# Nanobody variants against phycobilisome degradation protein NblA

The target is NblA from Oscillatoriales: MSASHRSSESTIGELTEKILNSRRISRQDQSQLMRLLCGSYVGEREQDLVDKIYQGLHMGLIKVVD

The starting nanobody, numbered sequentially like the target: QVQLQESGGGLVQPGGSLRLSCAASGFTVSDYIMSWVRQAPGEGREWVSSIGPDDGTTYYADSVKGRFTIARDNVKNTLYLLMDSLKSDDTAVYYCARLNPGGSSLFSWGQGTQVTVSS

Predicted structure:
């Protein structure tokens, strides 16, 4: 096991990269992302990734799925 | 300049209802993800609900599903949280938050409004 514990910034990074790579965001993903963003410190890198997700949603490049 | 001003909090009995308001200025609420976040004494911030831009898809934390409703009025540029079936665990300061696109902070926050659920 290469990594068993991660900061919330790492977890946000992984979730956002998954969403950006798939171009799909589920309702569970969005709820999880909001919980992480509201509950902890978020670095500028993770904030930039989140911004790309919400720009992609606004532009129709990322689909909301169930 | 972005400003968010919450109101509508108060003291209420368990099972009661409240409607919180968040008047926004300096931006259009329908262009952003808008959220309610709460903080109880001695605890971290807890996400409550969000409404997405444009079509306004709504999202809720499991702890409030079925009891709380997020809404907005684009004419008044105002975000709402309709709270029903309130419990003591809902006691907190409730903040209105805008998710910022890029920049030095992730959210713009209001001043908060206190909700106290007590028998």
């Amino acid at each position: 096991m290469s990594a068993s514990h991660r900061s919330s910034e790492s977890t946000i990074g992984e979730l956002t990269e998954k969403i950006l790579n798939s171009r799909r965001i589920s309702r569970q993903d969005q709820s999880q992302l909001m919980r992480l963003l509201c509950g902890s410190y978020v670095g500028e890198r993770e904030q930039d990734l989140v911004d790309k997700i919400y720009q992609g949603l606004h532009m129709g490049l990322i689909k909301v799925v169930d | 300049q972005v400003q968010l001003q919450e109101s509508g909090g108060g003291l209420v009995q368990p099972g009661g209802s409240l409607r919180l308001s968040c008047a926004a200025s300096g931006f259009t609420v329908s262009d952003y993800i808008m959220s309610w976040v709460r903080q109880a004494p001695g605890e971290g911030r807890e996400w409550v609900s969000s409404i997405g831009p444009d079509d306004g898809t709504t999202y809720y934390a499991d702890s409030v599903k079925g009891r709380f409703t997020i809404a907005r009025d684009n004419v008044k540029n105002t975000l709402y949280l309709l709270m029903d079936s309130l419990k003591s665990d809902d006691t907190a300061v409730y903040y209105c938050a805008r998710l910022n696109p890029g920049g030095s902070s992730l959210f713009s926050w209001g001043q908060g409004t206190q909700v106290t659920v007590s028998s």

All structures and binding outcomes here are computed predictions rather than measurements.

## Mutant 1: p.Gly102Tyr

Gly102, in the binder's CDR3, makes a backbone hydrogen bond to target Asp51. The p.Gly102Tyr variant shows a predicted loss of affinity. It cannot be placed reliably on the target, so its contacts are unknown. A bulky ring may make that hydrogen bond harder to form in this version of the loop.

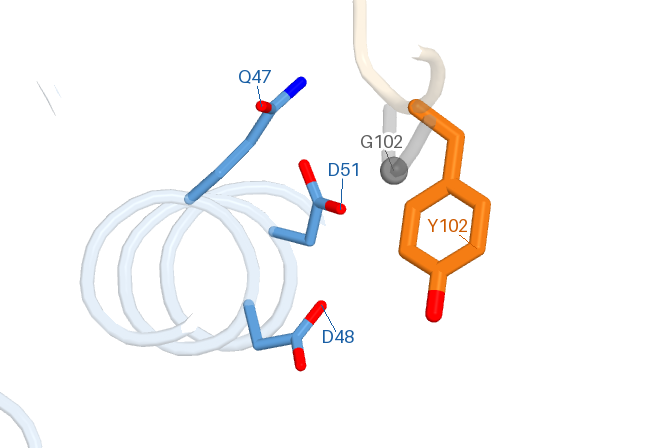
p.Gly102Tyr near target Gln47, Asp48 and Asp51, with the old residue gray, the new one orange and target residues blue. Throughout, dashed lines are the polar contacts of just the one model drawn; the description keeps to bonds found in a majority of the models.

## Mutant 2: p.Asp54Leu, p.Leu99Trp

Binder Asp54 in CDR2 hydrogen-bonds to target His58, while Leu99 in CDR3 rests against target Tyr54. With both replaced, the predicted outcome for binding is a decline. No dependable bound arrangement emerges. Losing the polar contact or crowding the tyrosine with an indole could each be responsible.

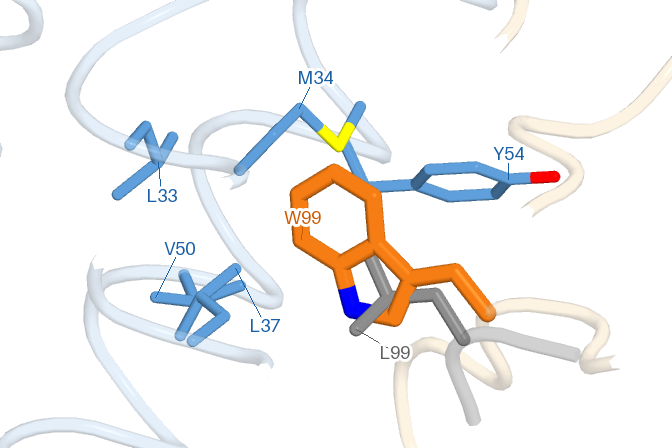
p.Leu99Trp with target Leu33, Met34, Leu37, Val50 and Tyr54.

## Mutant 3: p.Ser105Gly, p.Phe107His

In CDR3, Ser105 has no consistent target contact, whereas Phe107 lies against target Met34, Leu37 and Cys38. Judged against the parent, the pair confers diminished predicted binding. The new contacts are uncertain, but polar histidine is plausibly a poorer match for this hydrophobic patch, and glycine may loosen the loop.

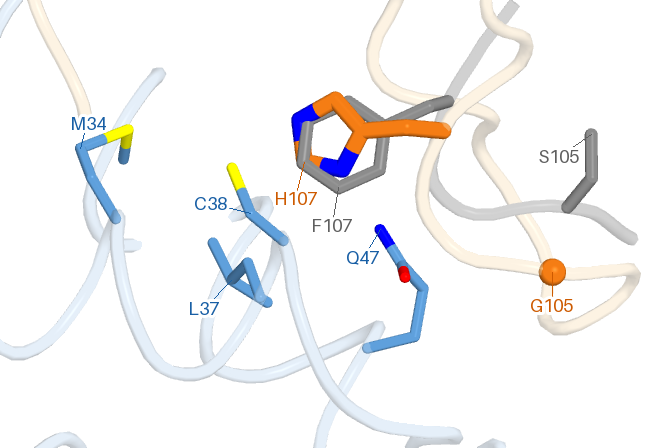
p.Phe107His and p.Ser105Gly with target Met34, Leu37, Cys38 and Gln47.

## Mutant 4: p.Ile33Asp, p.Gly52Met, p.Gly102Tyr

Ile33 in CDR1 contacts target Tyr54, Gly52 in CDR2 has no regular partner, and the Gly102 backbone bonds to target Asp51. Applied to this binder, the three mutations are predicted to be detrimental. The complex is too uncertain to show why, although swapping a hydrophobic contact for a charge may contribute.

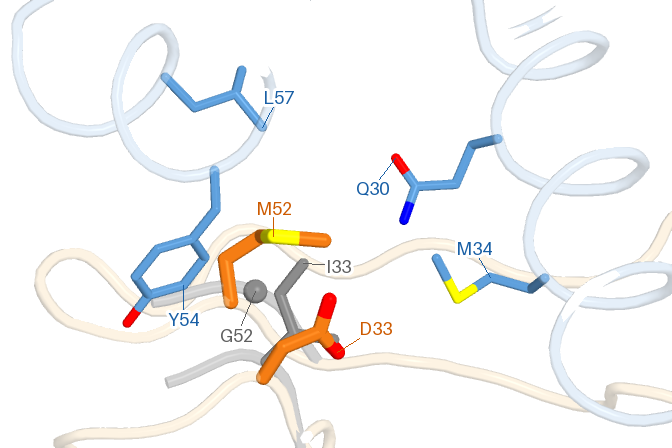
p.Ile33Asp and p.Gly52Met with target Gln30, Met34, Tyr54 and Leu57.

## Mutant 5: p.Tyr59Asn, p.Leu106Asn

Tyr59 in CDR2 lies against target Arg27 and Gln30, hydrogen-bonding to the latter. Leu106 in CDR3 meets target Leu37 and Val42. With asparagine at both positions, the modelled interface becomes neither stronger nor weaker, and the parent is kept. The contacts don't explain this tolerance, since the mutant's placement is unresolved.

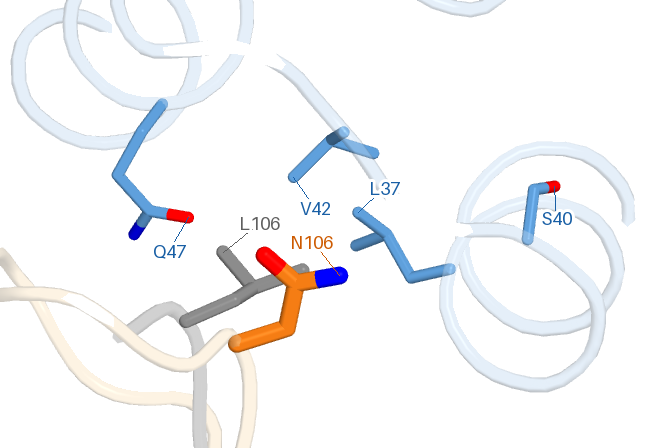
p.Leu106Asn with target Leu37, Ser40, Val42 and Gln47.

## Mutant 6: p.Asp31Ser, p.Ile33Ser, p.Ser105Gly

Binder Asp31 (CDR1) and Ser105 make no lasting target contacts, while Ile33 leans on target Tyr54. This variant gives a drop in predicted affinity. Its binding geometry is unclear. Serine may be too small and polar to stand in for isoleucine, though the other mutations could also affect loop shape.

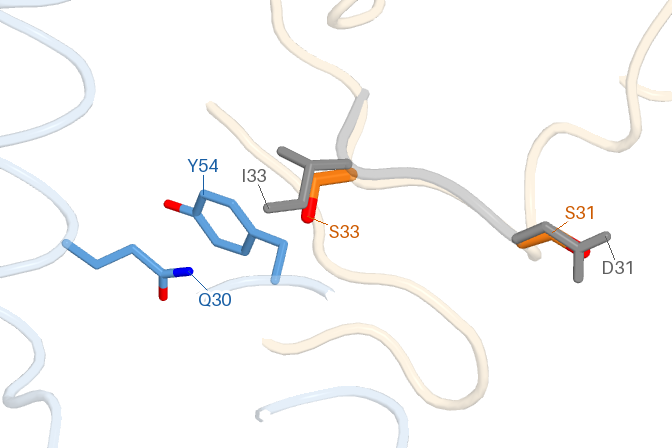
p.Ile33Ser and p.Asp31Ser, overlaid on the parent's pose, with target Gln30 and Tyr54.

## Mutant 7: p.Gly52Met, p.Pro53Trp, p.Gly102Tyr

Neither Gly52 nor Pro53 in CDR2 consistently reaches the target, and Gly102 makes its backbone bond to target Asp51. When all three change, the predicted outcome is an improvement, and this mutant becomes the parent.

Trp53 now lies against target Tyr54, Leu57 and His58, and Met52 grazes target Gln30 and Leu57. Tyr102 contacts target Gln55 in place of the Asp51 bond. The broad indole covering a helical surface is an appealing explanation, but no mutation is isolated here.

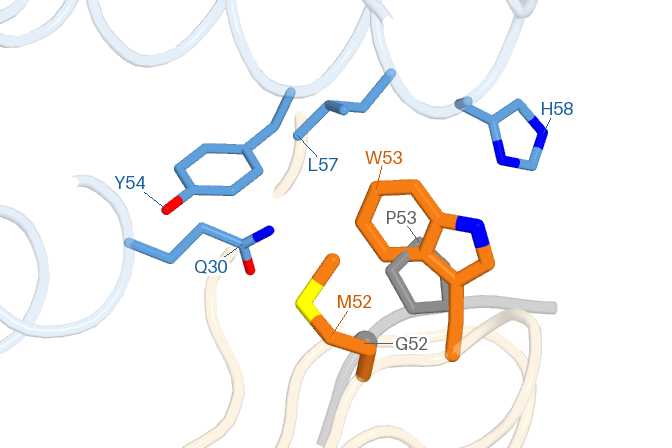
p.Pro53Trp and p.Gly52Met with target Gln30, Tyr54, Leu57 and His58.

## Mutant 8: p.Ser35Glu

Ser35 in CDR1 just brushes target Met34. Compared with the new parent, p.Ser35Glu confers greatly diminished predicted binding. No trustworthy complex results. The likely problem is a longer, charged side chain beside a hydrophobic surface, where a carboxylate would shed water without gaining a partner.

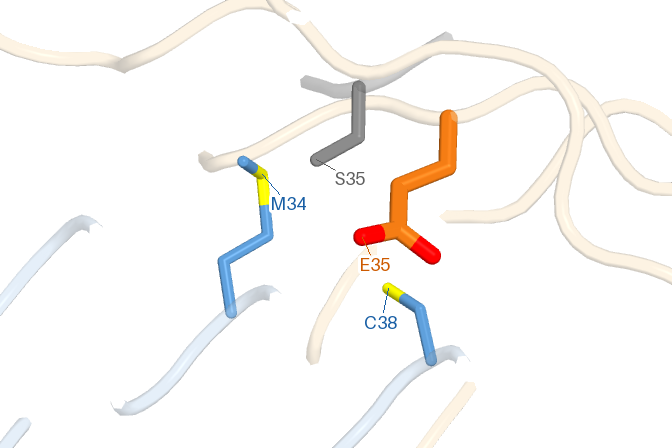
p.Ser35Glu with target Met34 and Cys38.

## Mutant 9: p.Ile33Thr, p.Ser50Phe, p.Ser104Asp

Binder Ile33 sits against target Tyr54, while Ser50 (CDR2) and Ser104 (CDR3) lightly touch target Met34 and Gln47, respectively. Together, the mutations are predicted to be strongly detrimental. The new contacts cannot be assigned. Phenylalanine may overfill the space beside the methionine, and the other two add polarity or charge at the interface.

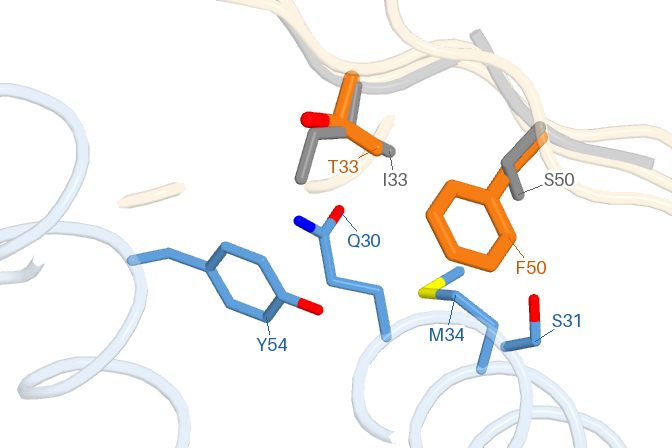
p.Ser50Phe and p.Ile33Thr, overlaid on the parent's pose, with target Gln30, Ser31, Met34 and Tyr54.

## Mutant 10: p.Met52Thr, p.Trp53Asp, p.Pro101Phe

Binder Met52 skims target Gln30 and Leu57, and Trp53 covers target Tyr54, Leu57 and His58. Pro101 in CDR3 just reaches target Asp51 and Gln55. Under these mutations, the interface is expected to become much weaker. The mutant has no well-defined position on the target. Trading the indole for a small carboxylate is a reasonable suspect, though it is not tested alone.

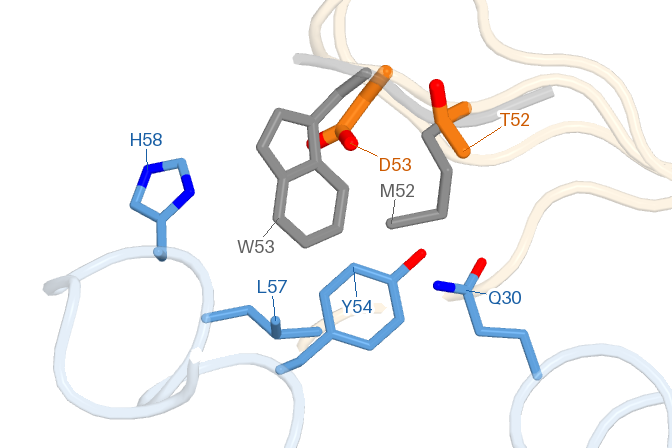
p.Trp53Asp and p.Met52Thr with target Gln30, Tyr54, Leu57 and His58.

## Mutant 11: p.Tyr102Gly

Binder Tyr102 rests on target Gln55. Returning it to glycine gives a gain in predicted affinity, and the mutation is carried forward.

The backbone hydrogen bond to target Asp51 returns, and in this loop it seems worth more than the ring's contact. The parent now differs from the start only by Met52 and Trp53, so that pair accounts for the gain in mutant 7.

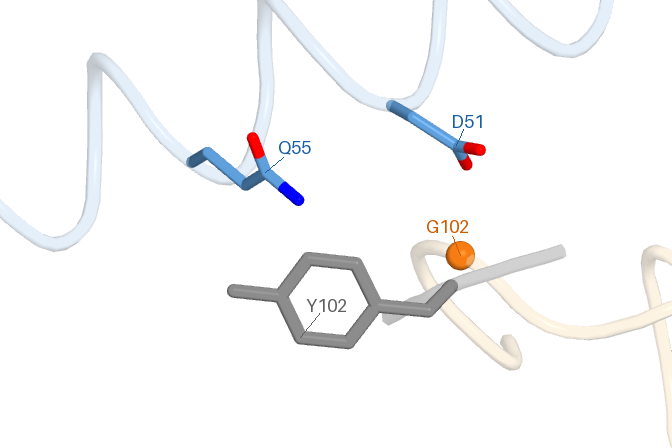
p.Tyr102Gly with target Asp51 and Gln55.

## Mutant 12: p.Met52Val, p.Asp54Ser, p.Pro101Ser

Binder Met52 and Pro101 make glancing contacts with target Gln30 and Asp51, respectively, and binder Asp54 no longer has a stable partner. With all three changed, the predicted outcome is a steep decline. The mutant's placement is unreliable, and such light contacts don't explain the loss. Altered loop conformations are one possibility.

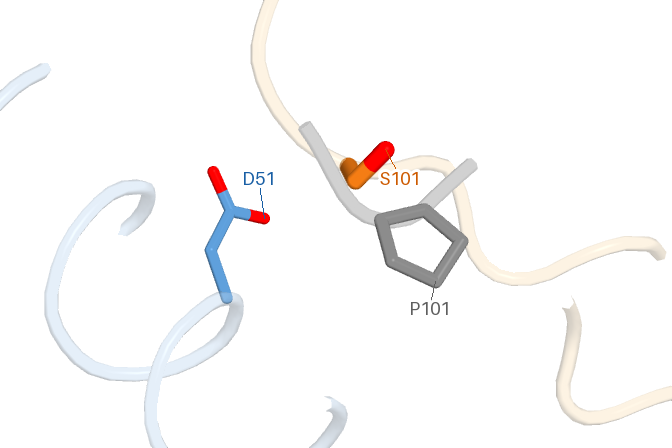
p.Pro101Ser with target Asp51.

## Mutant 13: p.Leu99Ile, p.Leu106Val

In CDR3, Leu99 contacts target Tyr54, and Leu106 contacts target Leu37 and Val42. Relative to the parent, the pair confers much poorer predicted binding. No clear binding mode remains. Both replacements are hydrophobic, so shape probably matters: each branches closer to the backbone than leucine, and valine has less reach.

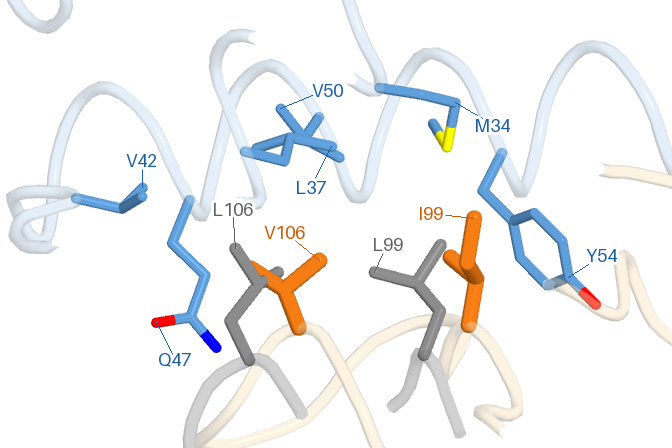
p.Leu106Val and p.Leu99Ile with target Met34, Leu37, Val42, Gln47, Val50 and Tyr54.

## Mutant 14: p.Ser35Trp, p.Leu106Tyr

Binder Ser35 grazes target Met34, and Leu106 nestles against target Leu37 and Val42. In this binder, the two aromatic replacements are predicted to be very harmful to binding. Where the rings would settle is uncertain, but either could be too large to let the surfaces meet.

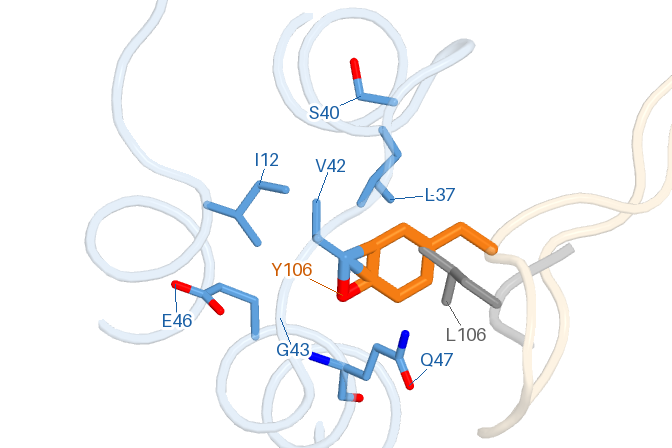
p.Leu106Tyr with target residues including Leu37, Ser40, Val42 and Gln47.

## Mutant 15: p.Gly56Asp

Gly56 in CDR2 makes no persistent contact with the target. Under p.Gly56Asp, the modelled interface becomes weaker. Aspartate makes none either, so contacts offer no explanation. The loop may prefer a backbone geometry that glycine adopts more easily.

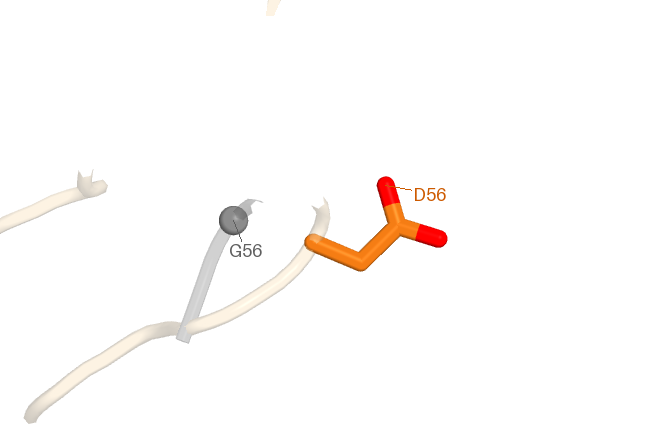
p.Gly56Asp, with no target residue close enough to draw.

## Mutant 16: p.Pro101Phe, p.Phe107Trp

In CDR3, Pro101 brushes target Asp51, and Phe107 lies on target Met34, Leu37 and Cys38. The double variant gains predicted affinity and becomes the parent.

Phe101 rests against target Tyr54. Trp107 gives up target Met34 but keeps Leu37 and Cys38, adding a hydrogen bond to the Leu37 backbone. Binder Met52 also settles against target Gln30. Tryptophan plausibly suits this patch by combining a hydrophobic face with an NH donor, although either mutation could drive the gain.

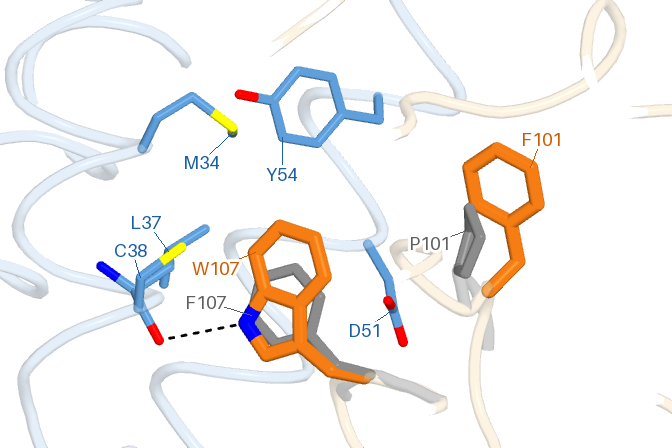
p.Phe107Trp and p.Pro101Phe with target Met34, Leu37, Cys38, Asp51 and Tyr54.

## Mutant 17: p.Ile33Asp, p.Phe101Pro, p.Gly102Tyr

Binder Ile33 and Phe101 both contact target Tyr54, and Gly102 bonds to target Asp51. After these mutations, predicted binding is essentially unchanged, so the parent stays.

Asp33 and Pro101 both still contact target Tyr54, and the aspartate hydrogen-bonds to it. Tyr102 keeps the backbone bond and spreads across target Asp51, Tyr54, Gln55 and His58, hydrogen-bonding to His58 and the backbones of Tyr54 and Gln55.

Elsewhere, Met52 gains target Met34, and Tyr59 gains target Ser31 and a hydrogen bond to target Gln30. However, binder Trp47 loses target Ser31, and Trp53 loses target Tyr54 and Leu57. The gains and losses may cancel, with Tyr102 and Trp53 competing for one surface.

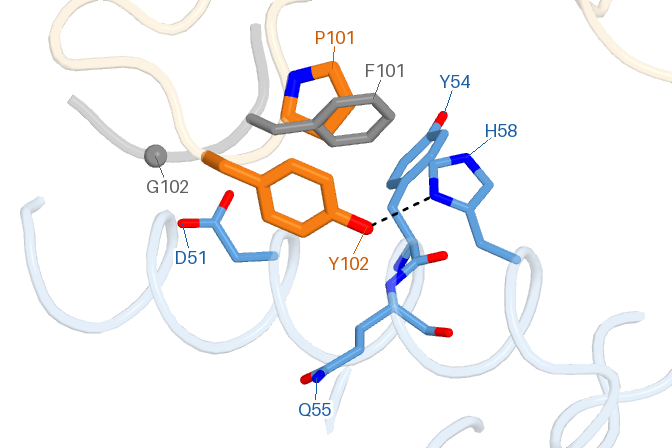
p.Gly102Tyr and p.Phe101Pro with target Asp51, Tyr54, Gln55 and His58.

## Mutant 18: p.Tyr59Ala, p.Asn100Asp, p.Leu106Asp

Binder Tyr59 contacts target Arg27 and Gln30, Asn100 in CDR3 skims target Asp51, and Leu106 meets target Leu37, Val42 and Gln47. Against the parent, this set confers sharply reduced predicted binding. The complex is poorly defined, but each mutation has a possible cost: alanine removes a ring, Asp100 may repel target Asp51, and Asp106 brings charge to a largely hydrophobic patch.

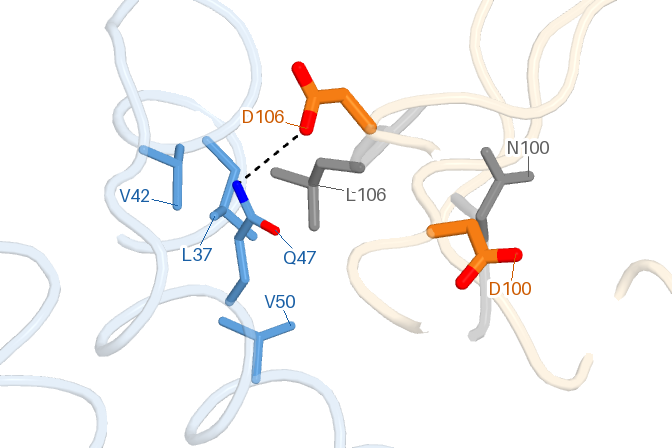
p.Leu106Asp and p.Asn100Asp with target Leu37, Val42, Gln47 and Val50.

## The top-ranked design

Mutant 16 ranks best overall: QVQLQESGGGLVQPGGSLRLSCAASGFTVSDYIMSWVRQAPGEGREWVSSIMWDDGTTYYADSVKGRFTIARDNVKNTLYLLMDSLKSDDTAVYYCARLNFGGSSLWSWGQGTQVTVSS

It carries p.Gly52Met, p.Pro53Trp, p.Pro101Phe and p.Phe107Trp. Its predicted binding is far better than that of the start, with moderate confidence in the modelled interface.

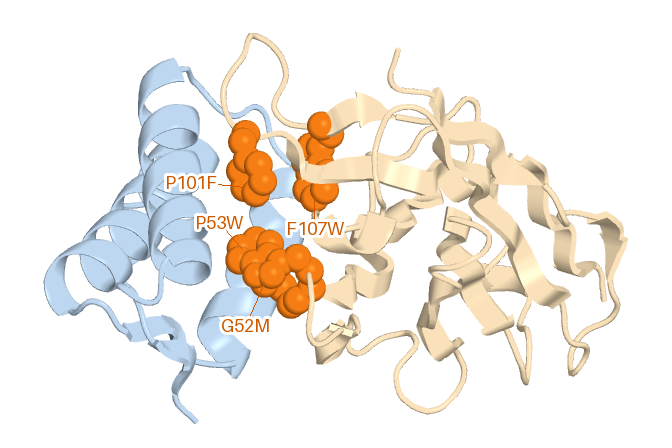
The final complex, with the target pale blue, the binder pale orange and side chains that differ from the start as orange spheres.

## What this target wants from a binder

The predictions favor hydrophobic and aromatic coverage of two target patches. Around target Tyr54, this comes from binder Ile33, Leu99, Phe101 and Trp53, with the tryptophan extending to target Leu57 and His58. Around target Met34, Leu37 and Cys38, it comes from Leu106, Trp107 and framework Val37 and Trp47, alongside the small Ser50. Binder Met52 and Tyr59 add contacts at target Gln30.

The favored hydrogen bonds involve backbone atoms: binder Trp107 and framework Arg45 reach the target backbone at Leu37 and Cys38, respectively, and the Gly102 backbone reaches target Asp51. Glycine beats tyrosine at binder position 102 in both direct comparisons, though tyrosine is accommodated in mutant 17.

The predictions argue against Glu35 and Asp56 in the binder, each tested alone. With less certainty, because the mutations come in groups, they also disfavor large rings at 35, 50 and 106, aspartate at 53 and 106, histidine at 107, and beta-branched replacements for Leu99 and Leu106.